# Designing a minibinder for small ribosomal subunit protein uS4

Target, uS4: MARYIGPKCKLSRREGTDLQLKSGVKPFDVKTKKHAKAPGQHGQARGKQSEYSLQLREKQKVRRMYGVLERQFSNYYKEAARVKGATGENLLKLLESRLDNVVYRMGFGSTRAEARQLVSHRSITLNGRRVNIASIQVKAGDVIAVHEGAKQQLRIKNAIELAAQRGIPAWMDVDHSKLEGTFKAAPDRSDLPAEINESLIVELYSK

Starting binder: QEEESEEELEELRLEIEAELMEIEDEGDELFIELYESGHPEETERAYRRFERISFELEEEIEEYFEEQ

The predicted pose of the binder on its target:
């Protein structure tokens, strides 16, 4: 699904080009954009990245990666902090156990967004039953499969080809000829990308 | 017919969720700007308020689609 529509263009604000220090206006007011968020312009202030910005950007990165909105993400943090174990690792396990993510990891969708769409359109079965809720927490032993009526979709065949390049995660067993897989367990931290710094996210929420 | 209506509702749900993701990301960028402009306490208060509003909105959207 392309994110073509959005408020970005219609909500852009017009901005004056006041020279703020010279005009004496309040500094915060005059930081008006042209407002423009020039694409890719906003951004990376070099030099003065605060610890806060590192923490918030890491949360943003992981939320975008898994496609999870703030309410659910915050609830995952709270549950991760409540249960025994390292909170950051627990958080990642909850995210990895989402049905849409599991469908992606098994190779049935080429992206997590495509996998979520497969779930939403009832193209996926969980233990033999059609489901459409992307946030279902998959448990050890659960069987996830492409529904029989959806197995001929070209996008699924293309996704399987891409998955051959990625490899199948160690915490699942997948049969791509049947388009069926078993979620054996939530992954260990060592199975997940090293570039995720979940400690930054935990620090953000613990303040 | 009913299948088409269900698919249309799910597409609308996905579209709304994508728009919310953009709004939340834009909010995060503004919080970073406010914090780095020297207003950390104001940023914390604004962040908590934004989080609360986002929670309520997401919950109402979820309830709407569950009722369909």
């Amino acid at each position: 699904m392309a994110r073509y529509i959005g408020p970005k263009c219609k909500l852009s604000r017009r901005e004056g080009t006041d020279l703020q220090l010279k005009s004496g206006v309040k500094p915060f007011d005059v930081k008006t954009k042209k407002h423009a968020k020039a694409p890719g312009q906003h951004g990376q202030a070099r030099g003065k990245q605060s610890e806060y910005s590192l923490q918030l950007r890491e949360k943003q990165k992981v939320r975008r990666m898994y496609g999870v909105l703030e309410r659910q993400f915050s609830n995952y943090y709270k549950e991760a902090a409540r249960v025994k174990g390292a909170t950051g690792e627990n958080l990642l396990k909850l995210l990895e156990s989402r049905l849409d993510n599991v469908v992606y990891r098994m190779g049935f969708g080429s992206t997590r967004a495509e996998a979520r769409q497969l779930v939403s359109h009832r193209s996926i079965t969980l233990n033999g039953r059609r489901v459409n809720i992307a946030s279902i927490q998959v448990k050890a032993g659960d069987v996830i499969a492409v529904h029989e009526g959806a197995k001929q979709q070209l996008r699924i065949k293309n996704a399987i080809e891409l998955a051959a390049q990625r490899g199948i995660p160690a915490w699942m067993d997948v049969d791509h000829s049947k388009l069926e897989g078993t979620f054996k367990a939530a992954p260990d931290r060592s199975d997940l990308p090293a570039e995720i710094n979940e400690s930054l996210i935990v620090e953000l929420y613990s303040k | 017919q009913e299948e088409e209506s269900e698919e249309e509702l799910e597409e609308l749900r996905l579209e709304i969720e994508a728009e919310l993701m953009e709004i939340e990301d834009e909010g995060d960028e503004l919080f970073i700007e406010l914090y780095e402009s020297g207003h950390p306490e104001e940023t914390e208060r604004a962040y908590r308020r934004f989080e609360r509003i986002s929670f309520e909105l997401e919950e109402e959207i979820e309830e709407y689609f569950e009722e369909q």

All structures and binding effects here are computed predictions, and experiments might show something different.

## E10G/L34N/E58R

Q: Binder E10 rests against target S120, L34 has no stable contact, and E58 lies against target L69 and R71, hydrogen bonding to the latter's backbone. What does E10G/L34N/E58R do?

A: Predicted binding is much weaker, so the starting design remains the parent. The candidate cannot be placed reliably. Arginine may repel target R71 and glycine may loosen the first helix, but their effects cannot be separated.

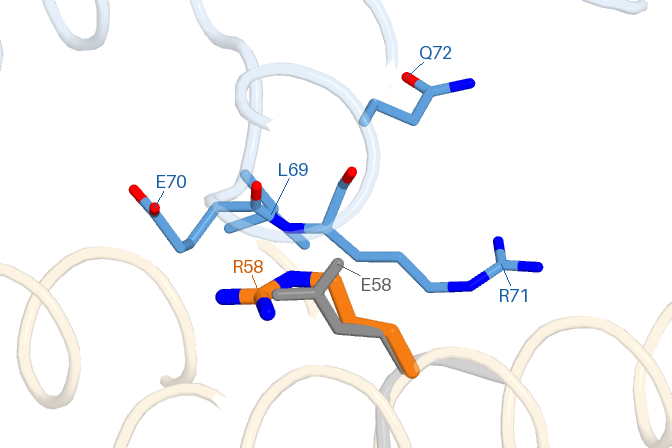
E58R overlaid on the parent's pose near target L69 and R71, with the old side chain gray, the new one orange and target residues blue. Here and below, any dashes link polar atoms that lie close in one sampled model; some don't hold up in repeat predictions, and the text doesn't count them.

## E6P/E36I

Q: Binder E6 makes no lasting contact, while E36 hydrogen bonds to target S50. How does E6P/E36I fare?

A: It comes out behind in the prediction. The binder shifts, and I36 only grazes target Q49, S53 and R57. Losing the hydrogen bond may be costly, and proline could also disturb the helix.

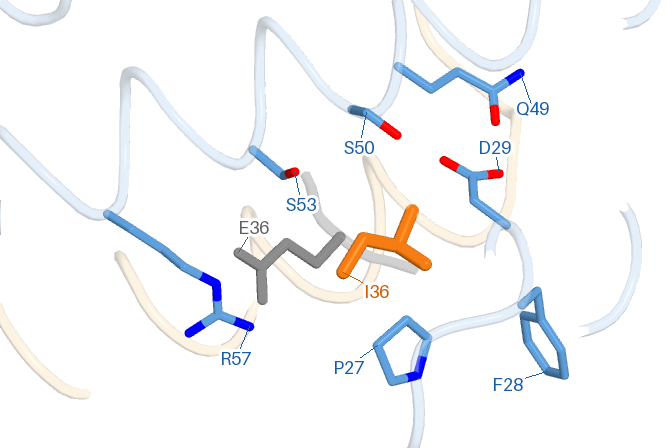
E36I beside target Q49, S50, S53 and R57.

## Y35M

Q: Binder Y35 sits against target S50 and Y52. What happens with Y35M?

A: Predicted binding is about the same, and the parent stays. M35 meets target Y52, S53 and L56, suggesting that a flexible hydrophobic chain can stand in for the ring.

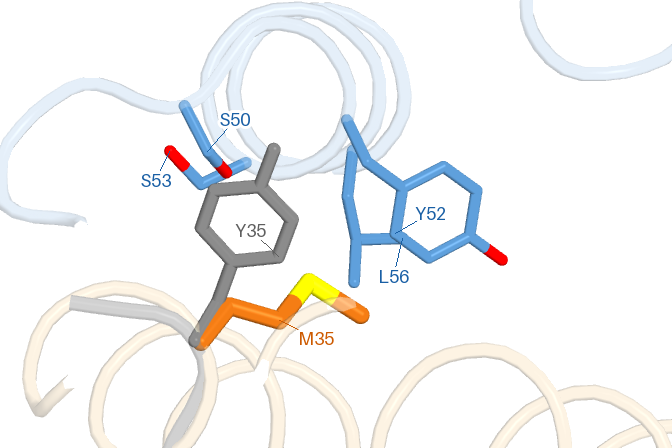
Y35M near target S50, Y52, S53 and L56, with the parent overlaid on the new pose.

## E15I/E19I/F55W

Q: Binder E15 and E19 have no regular target partners, and F55, on the second helix, leans on target E70 and R71. What comes of E15I/E19I/F55W?

A: The calculation disfavors it. W55 keeps target R71 but loses E70, and binder D28 loses its salt bridge to target K59. The larger ring may fit poorly, though the isoleucines could contribute.

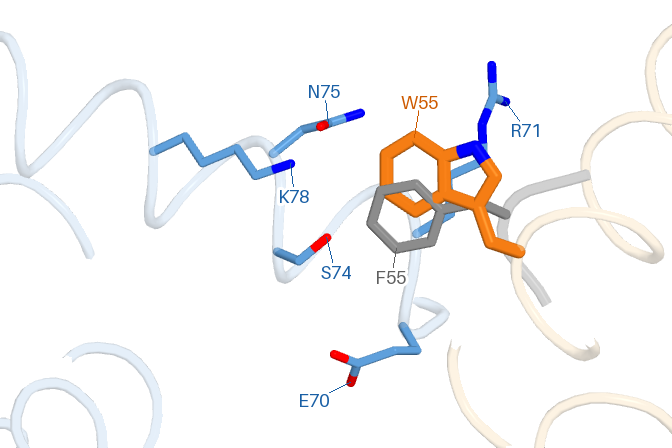
F55W beside target E70, R71 and S74.

## E6D/E33I

Q: Binder E33 forms a salt bridge with target K31, while binder E6 has no stable partner. How does E6D/E33I compare?

A: The prediction is essentially level, and neither mutation is kept. The bridge disappears, as does the hydrogen bond from binder E36 to target S50, so neither seems essential.

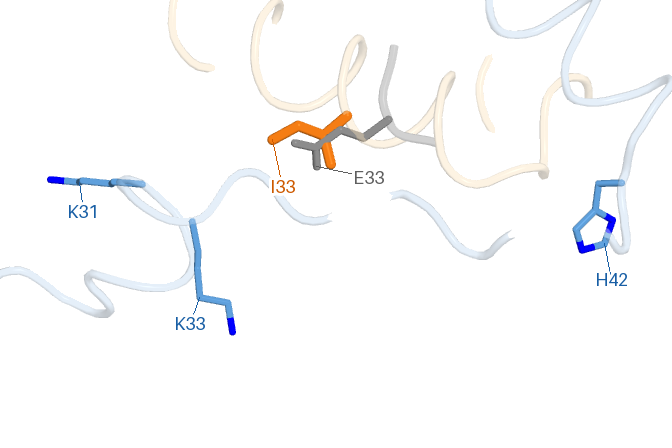
E33I near target K31, K33 and H42.

## M21W

Q: Binder M21, midway along the first helix, nestles against target R63, G67, V68 and L69. What does M21W do?

A: This candidate is expected to be a weaker binder. W21 keeps those neighbors and adds target R64, but the pose moves and binder D25 loses its bonds to target Q60 and R63. The bulky ring probably displaces the polar contacts next door.

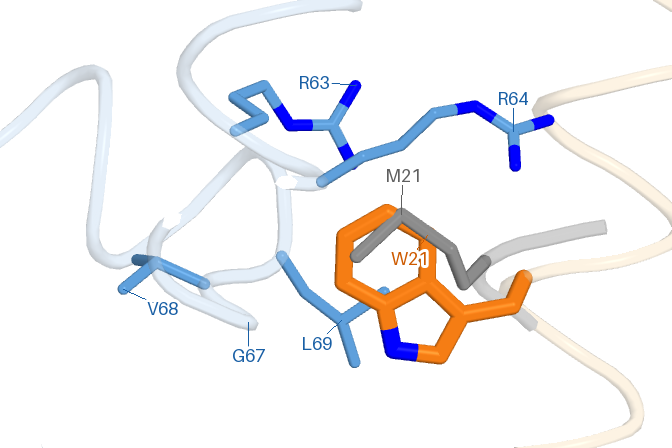
M21W among target R63, R64, G67, V68 and L69.

## F55M

Q: The ring of binder F55 covers target E70 and R71. What is the effect of F55M alone?

A: Predicted binding is weaker. M55 touches the same residues, but the binder shifts and its D28 loses the bridge to target K59. A flat phenyl ring may seat the helix better than a flexible chain.

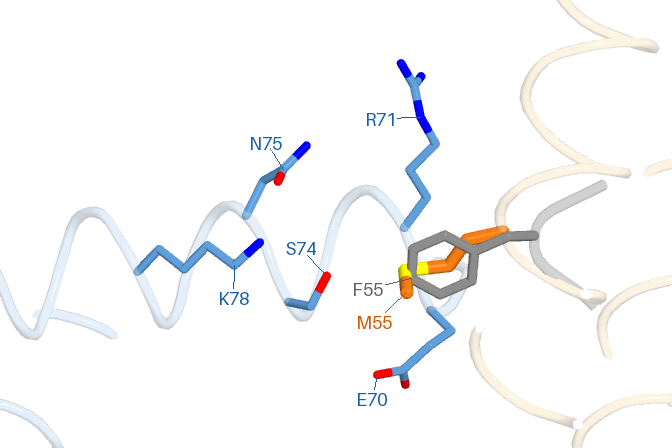
F55M beside target E70, R71 and S74.

## D25E/F31Y

Q: Binder D25 bridges to target R63 and R64, and its backbone hydrogen bonds to target Q60. Binder F31 brushes target Y52 and L56. How does D25E/F31Y fare?

A: It is disfavored by the calculation. E25 retains only target R64, and Y31 makes no lasting contact. The shorter aspartate probably fits both arginines better, although F31Y may share the blame.

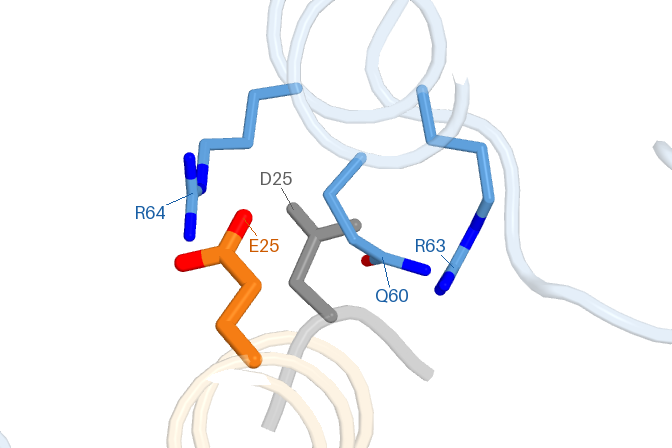
D25E with target Q60, R63 and R64.

## E11D

Q: Binder E11, early in the first helix, has no consistent target contact. What does E11D change?

A: Predicted binding is stronger, and this candidate becomes the parent. In a shifted pose, D11 hydrogen bonds to target Q117 and H121. The shorter chain probably holds its carboxylate in place more easily, outweighing the lost bridge between binder D28 and target K59.

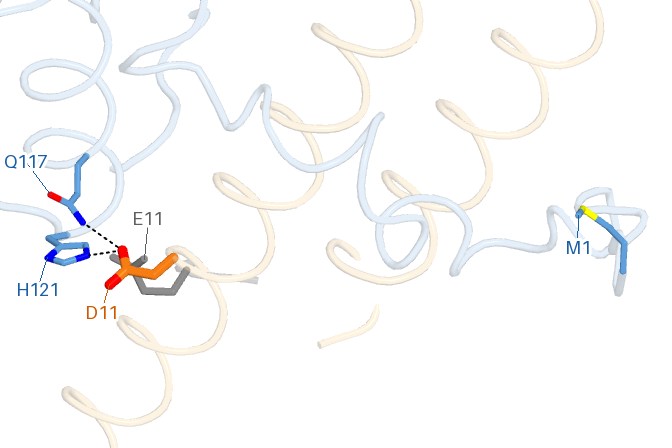
E11D with target Q117 and H121.

## F31S/Y35H

Q: Binder F31 skims target Y52 and L56, and binder Y35 contacts target S50 and Y52. What follows from F31S/Y35H?

A: The calculation finds little difference, so the parent stays. S31 hydrogen bonds to target Y52, which H35 also touches while losing target S50. The new bond may offset the reduced packing.

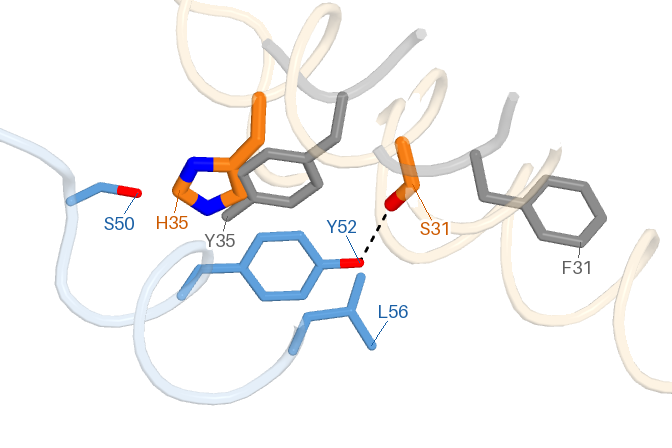
F31S and Y35H near target S50, Y52 and L56.

## E24Q/L34M

Q: Binder E24 pairs with target R63 and hydrogen bonds to the backbone of target E70. Binder L34 has no stable contact. How does E24Q/L34M compare?

A: It comes out ahead in the prediction, and both mutations carry forward. Q24 gives up the salt bridge but keeps the backbone bond and settles against target E70, whose backbone also gains a bond from binder E58. Removing a negative charge beside target E70 plausibly helps. M34 finds no partner here, though its contribution cannot be excluded.

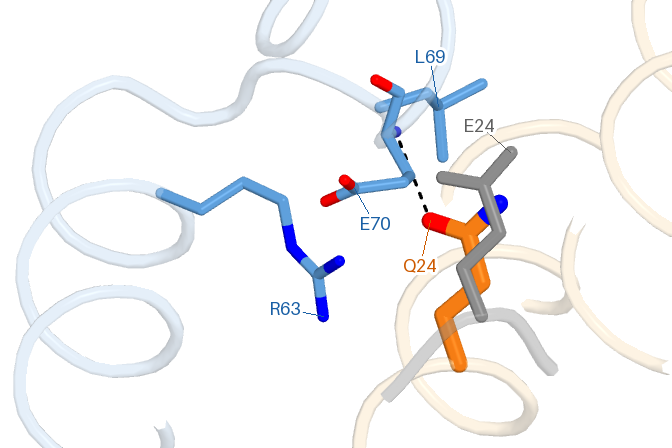
E24Q with target R63, L69 and E70.

## E62Q/E63V

Q: Late in the second helix, binder E62 forms a salt bridge with target R71, while binder E63 has no regular partner. What does E62Q/E63V do?

A: Predicted binding hardly changes, and the parent is retained. Q62 only grazes target R71, and V63 stays unengaged. The bridge may be dispensable because other binder residues already hold that arginine.

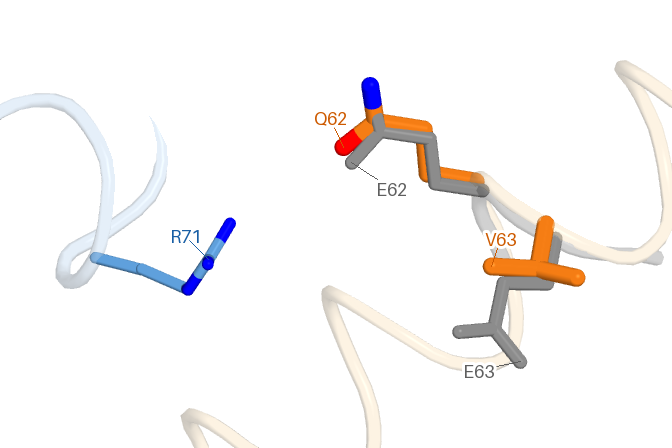
E62Q and E63V near target R71, with the parent overlaid on the new pose.

## D11L/E58R

Q: Binder D11 hydrogen bonds to target Q117 and H121. Binder E58 contacts target L69 and bonds to the backbone of target E70 and R71. What happens with D11L/E58R?

A: The calculation strongly disfavors it, and no reliable pose emerges. Leucine cannot make aspartate's hydrogen bonds, and arginine cannot accept bonds from backbone amides. E58R appears in both candidates that lose their pose, which makes it a suspect, though it is not tested alone.

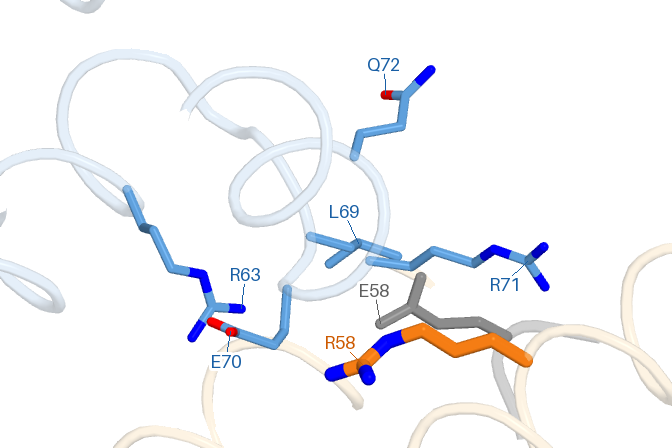
E58R near target L69, E70 and R71.

## E36D/I61V

Q: In this parent, binder E36 hydrogen bonds to target S53, and binder I61 has no lasting target contact. How does E36D/I61V fare?

A: It roughly ties in the prediction and is not kept. D36 preserves the bond, adds another to the backbone of target S50 and touches target Q49. Either acid seems to suit these serines.

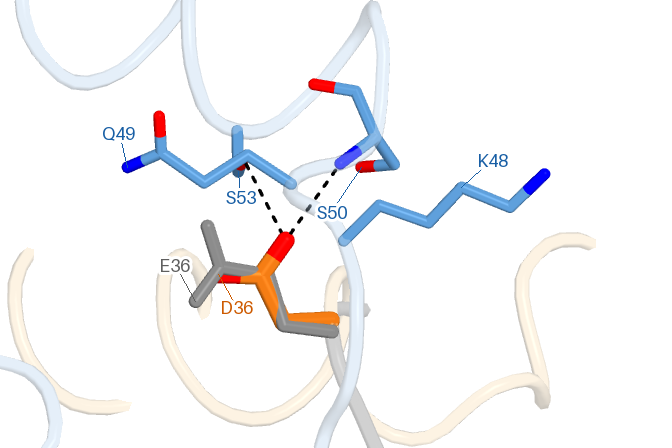
E36D near target Q49, S50 and S53, with the parent overlaid on the new pose.

## E10A/I16V/R49E

Q: Binder E10 lies against target S120, while binder I16 and R49 lack stable target contacts. What comes of E10A/I16V/R49E?

A: The candidate is expected to be a stronger binder and becomes the parent. A10 still touches target S120. As the pose shifts, binder D28 regains its bridge to target K59 and binder F50 reaches target L19. Alanine may steady the helix, and E49 may suit the positively charged target, but no single mutation can be credited.

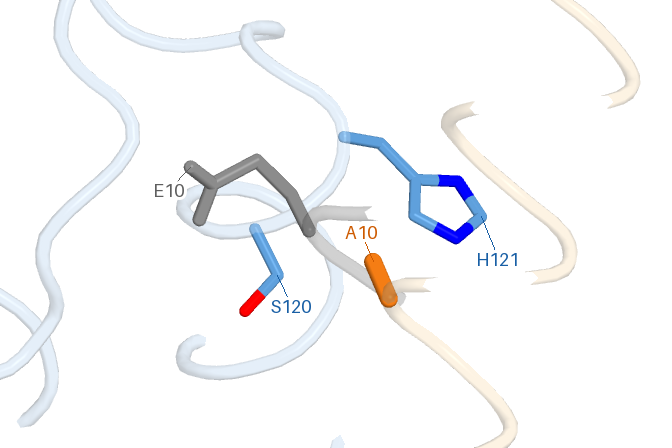
E10A beside target S120 and H121.

## D28E/E36N

Q: Binder D28 touches target L56 and bridges to K59 and R63, while binder E36 bonds to target S53. What does D28E/E36N do?

A: Predicted binding is weaker. E28 keeps its partners and adds a hydrogen bond to target Q60, but approaches the negative target E70. N36 scarcely reaches target S53. Repulsion, the lost serine bond or both may be responsible.

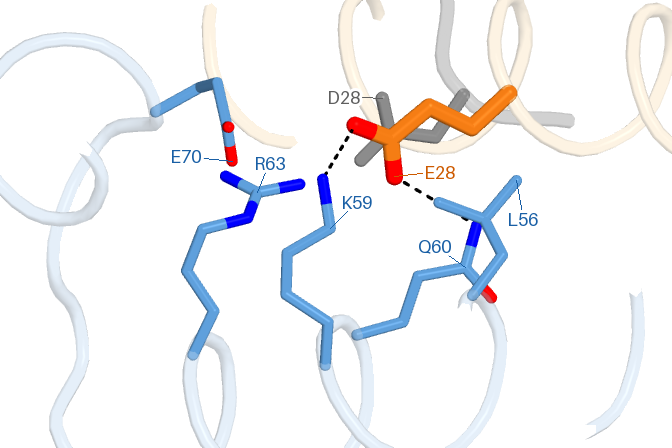
D28E among target L56, K59, Q60, R63 and E70.

## E26A/E33A/F55L

Q: Binder E26 brushes target R13 and H35, binder E33 grazes target K33, and binder F55 rests on target E70 and R71. How does E26A/E33A/F55L compare?

A: It comes out far behind in the prediction. None of the new side chains holds a target contact, and the pose moves. Losing the ring is a likely cause, given F55M, though removing acids near basic target residues may add to the cost.

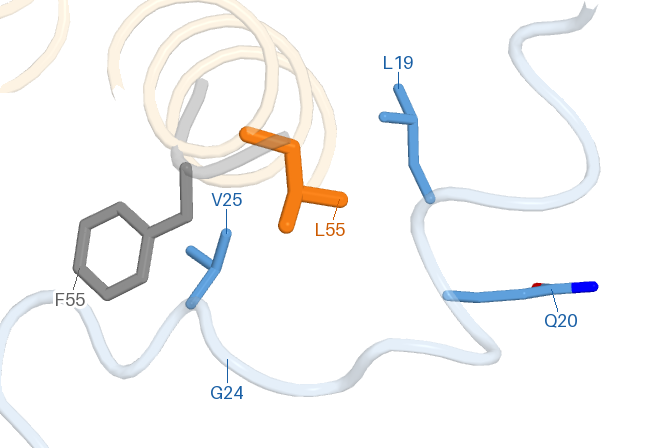
F55L with target L19, Q20, G24 and V25, with the parent overlaid on the new pose.

## The resulting design

The best design carries E10A/E11D/I16V/E24Q/L34M/R49E. Its interface is modelled with confidence, and its predicted binding is much stronger than that of the starting design.

Final binder: QEEESEEELADLRLEVEAELMEIQDEGDELFIEMYESGHPEETERAYREFERISFELEEEIEEYFEEQ

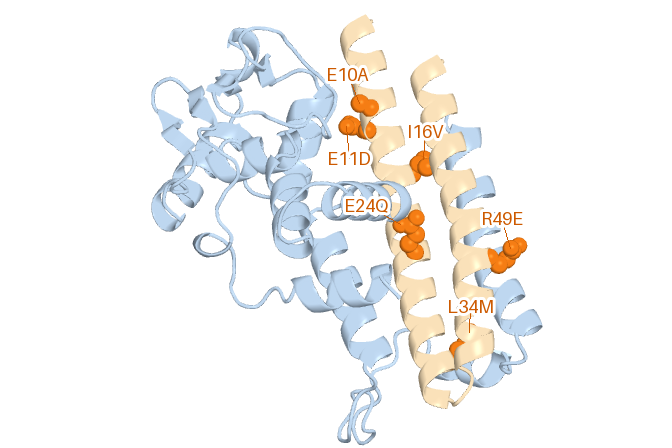
The final complex, with the target pale blue, the binder pale orange and the mutated side chains as orange spheres.

## What uS4 wants from a binder

The predictions favor an acidic pair of helices with precisely placed charges. On the first helix, short aspartates at 25 and 28 engage target K59, R63 and R64, and another at 11 bonds to target Q117 and H121. Neutral glutamine appears to suit position 24, beside target E70. Methionine at 21 fits against target G67 to L69. Binder L14, E17, L20 and I32 extend this face, though they remain untested.

On the second helix, the predictions favor phenylalanine at 55 over target E70 and R71, and glutamate at 58 to bond with their backbone. Binder positions 31, 33, 35 and 62 tolerate some change, and 36 accepts either acid.

The calculations argue against tryptophan at 21 and against replacing F55. With less certainty, because these mutations come in combinations, they also discourage arginine at 58, longer acids at 25 or 28, and losing the acid at 36.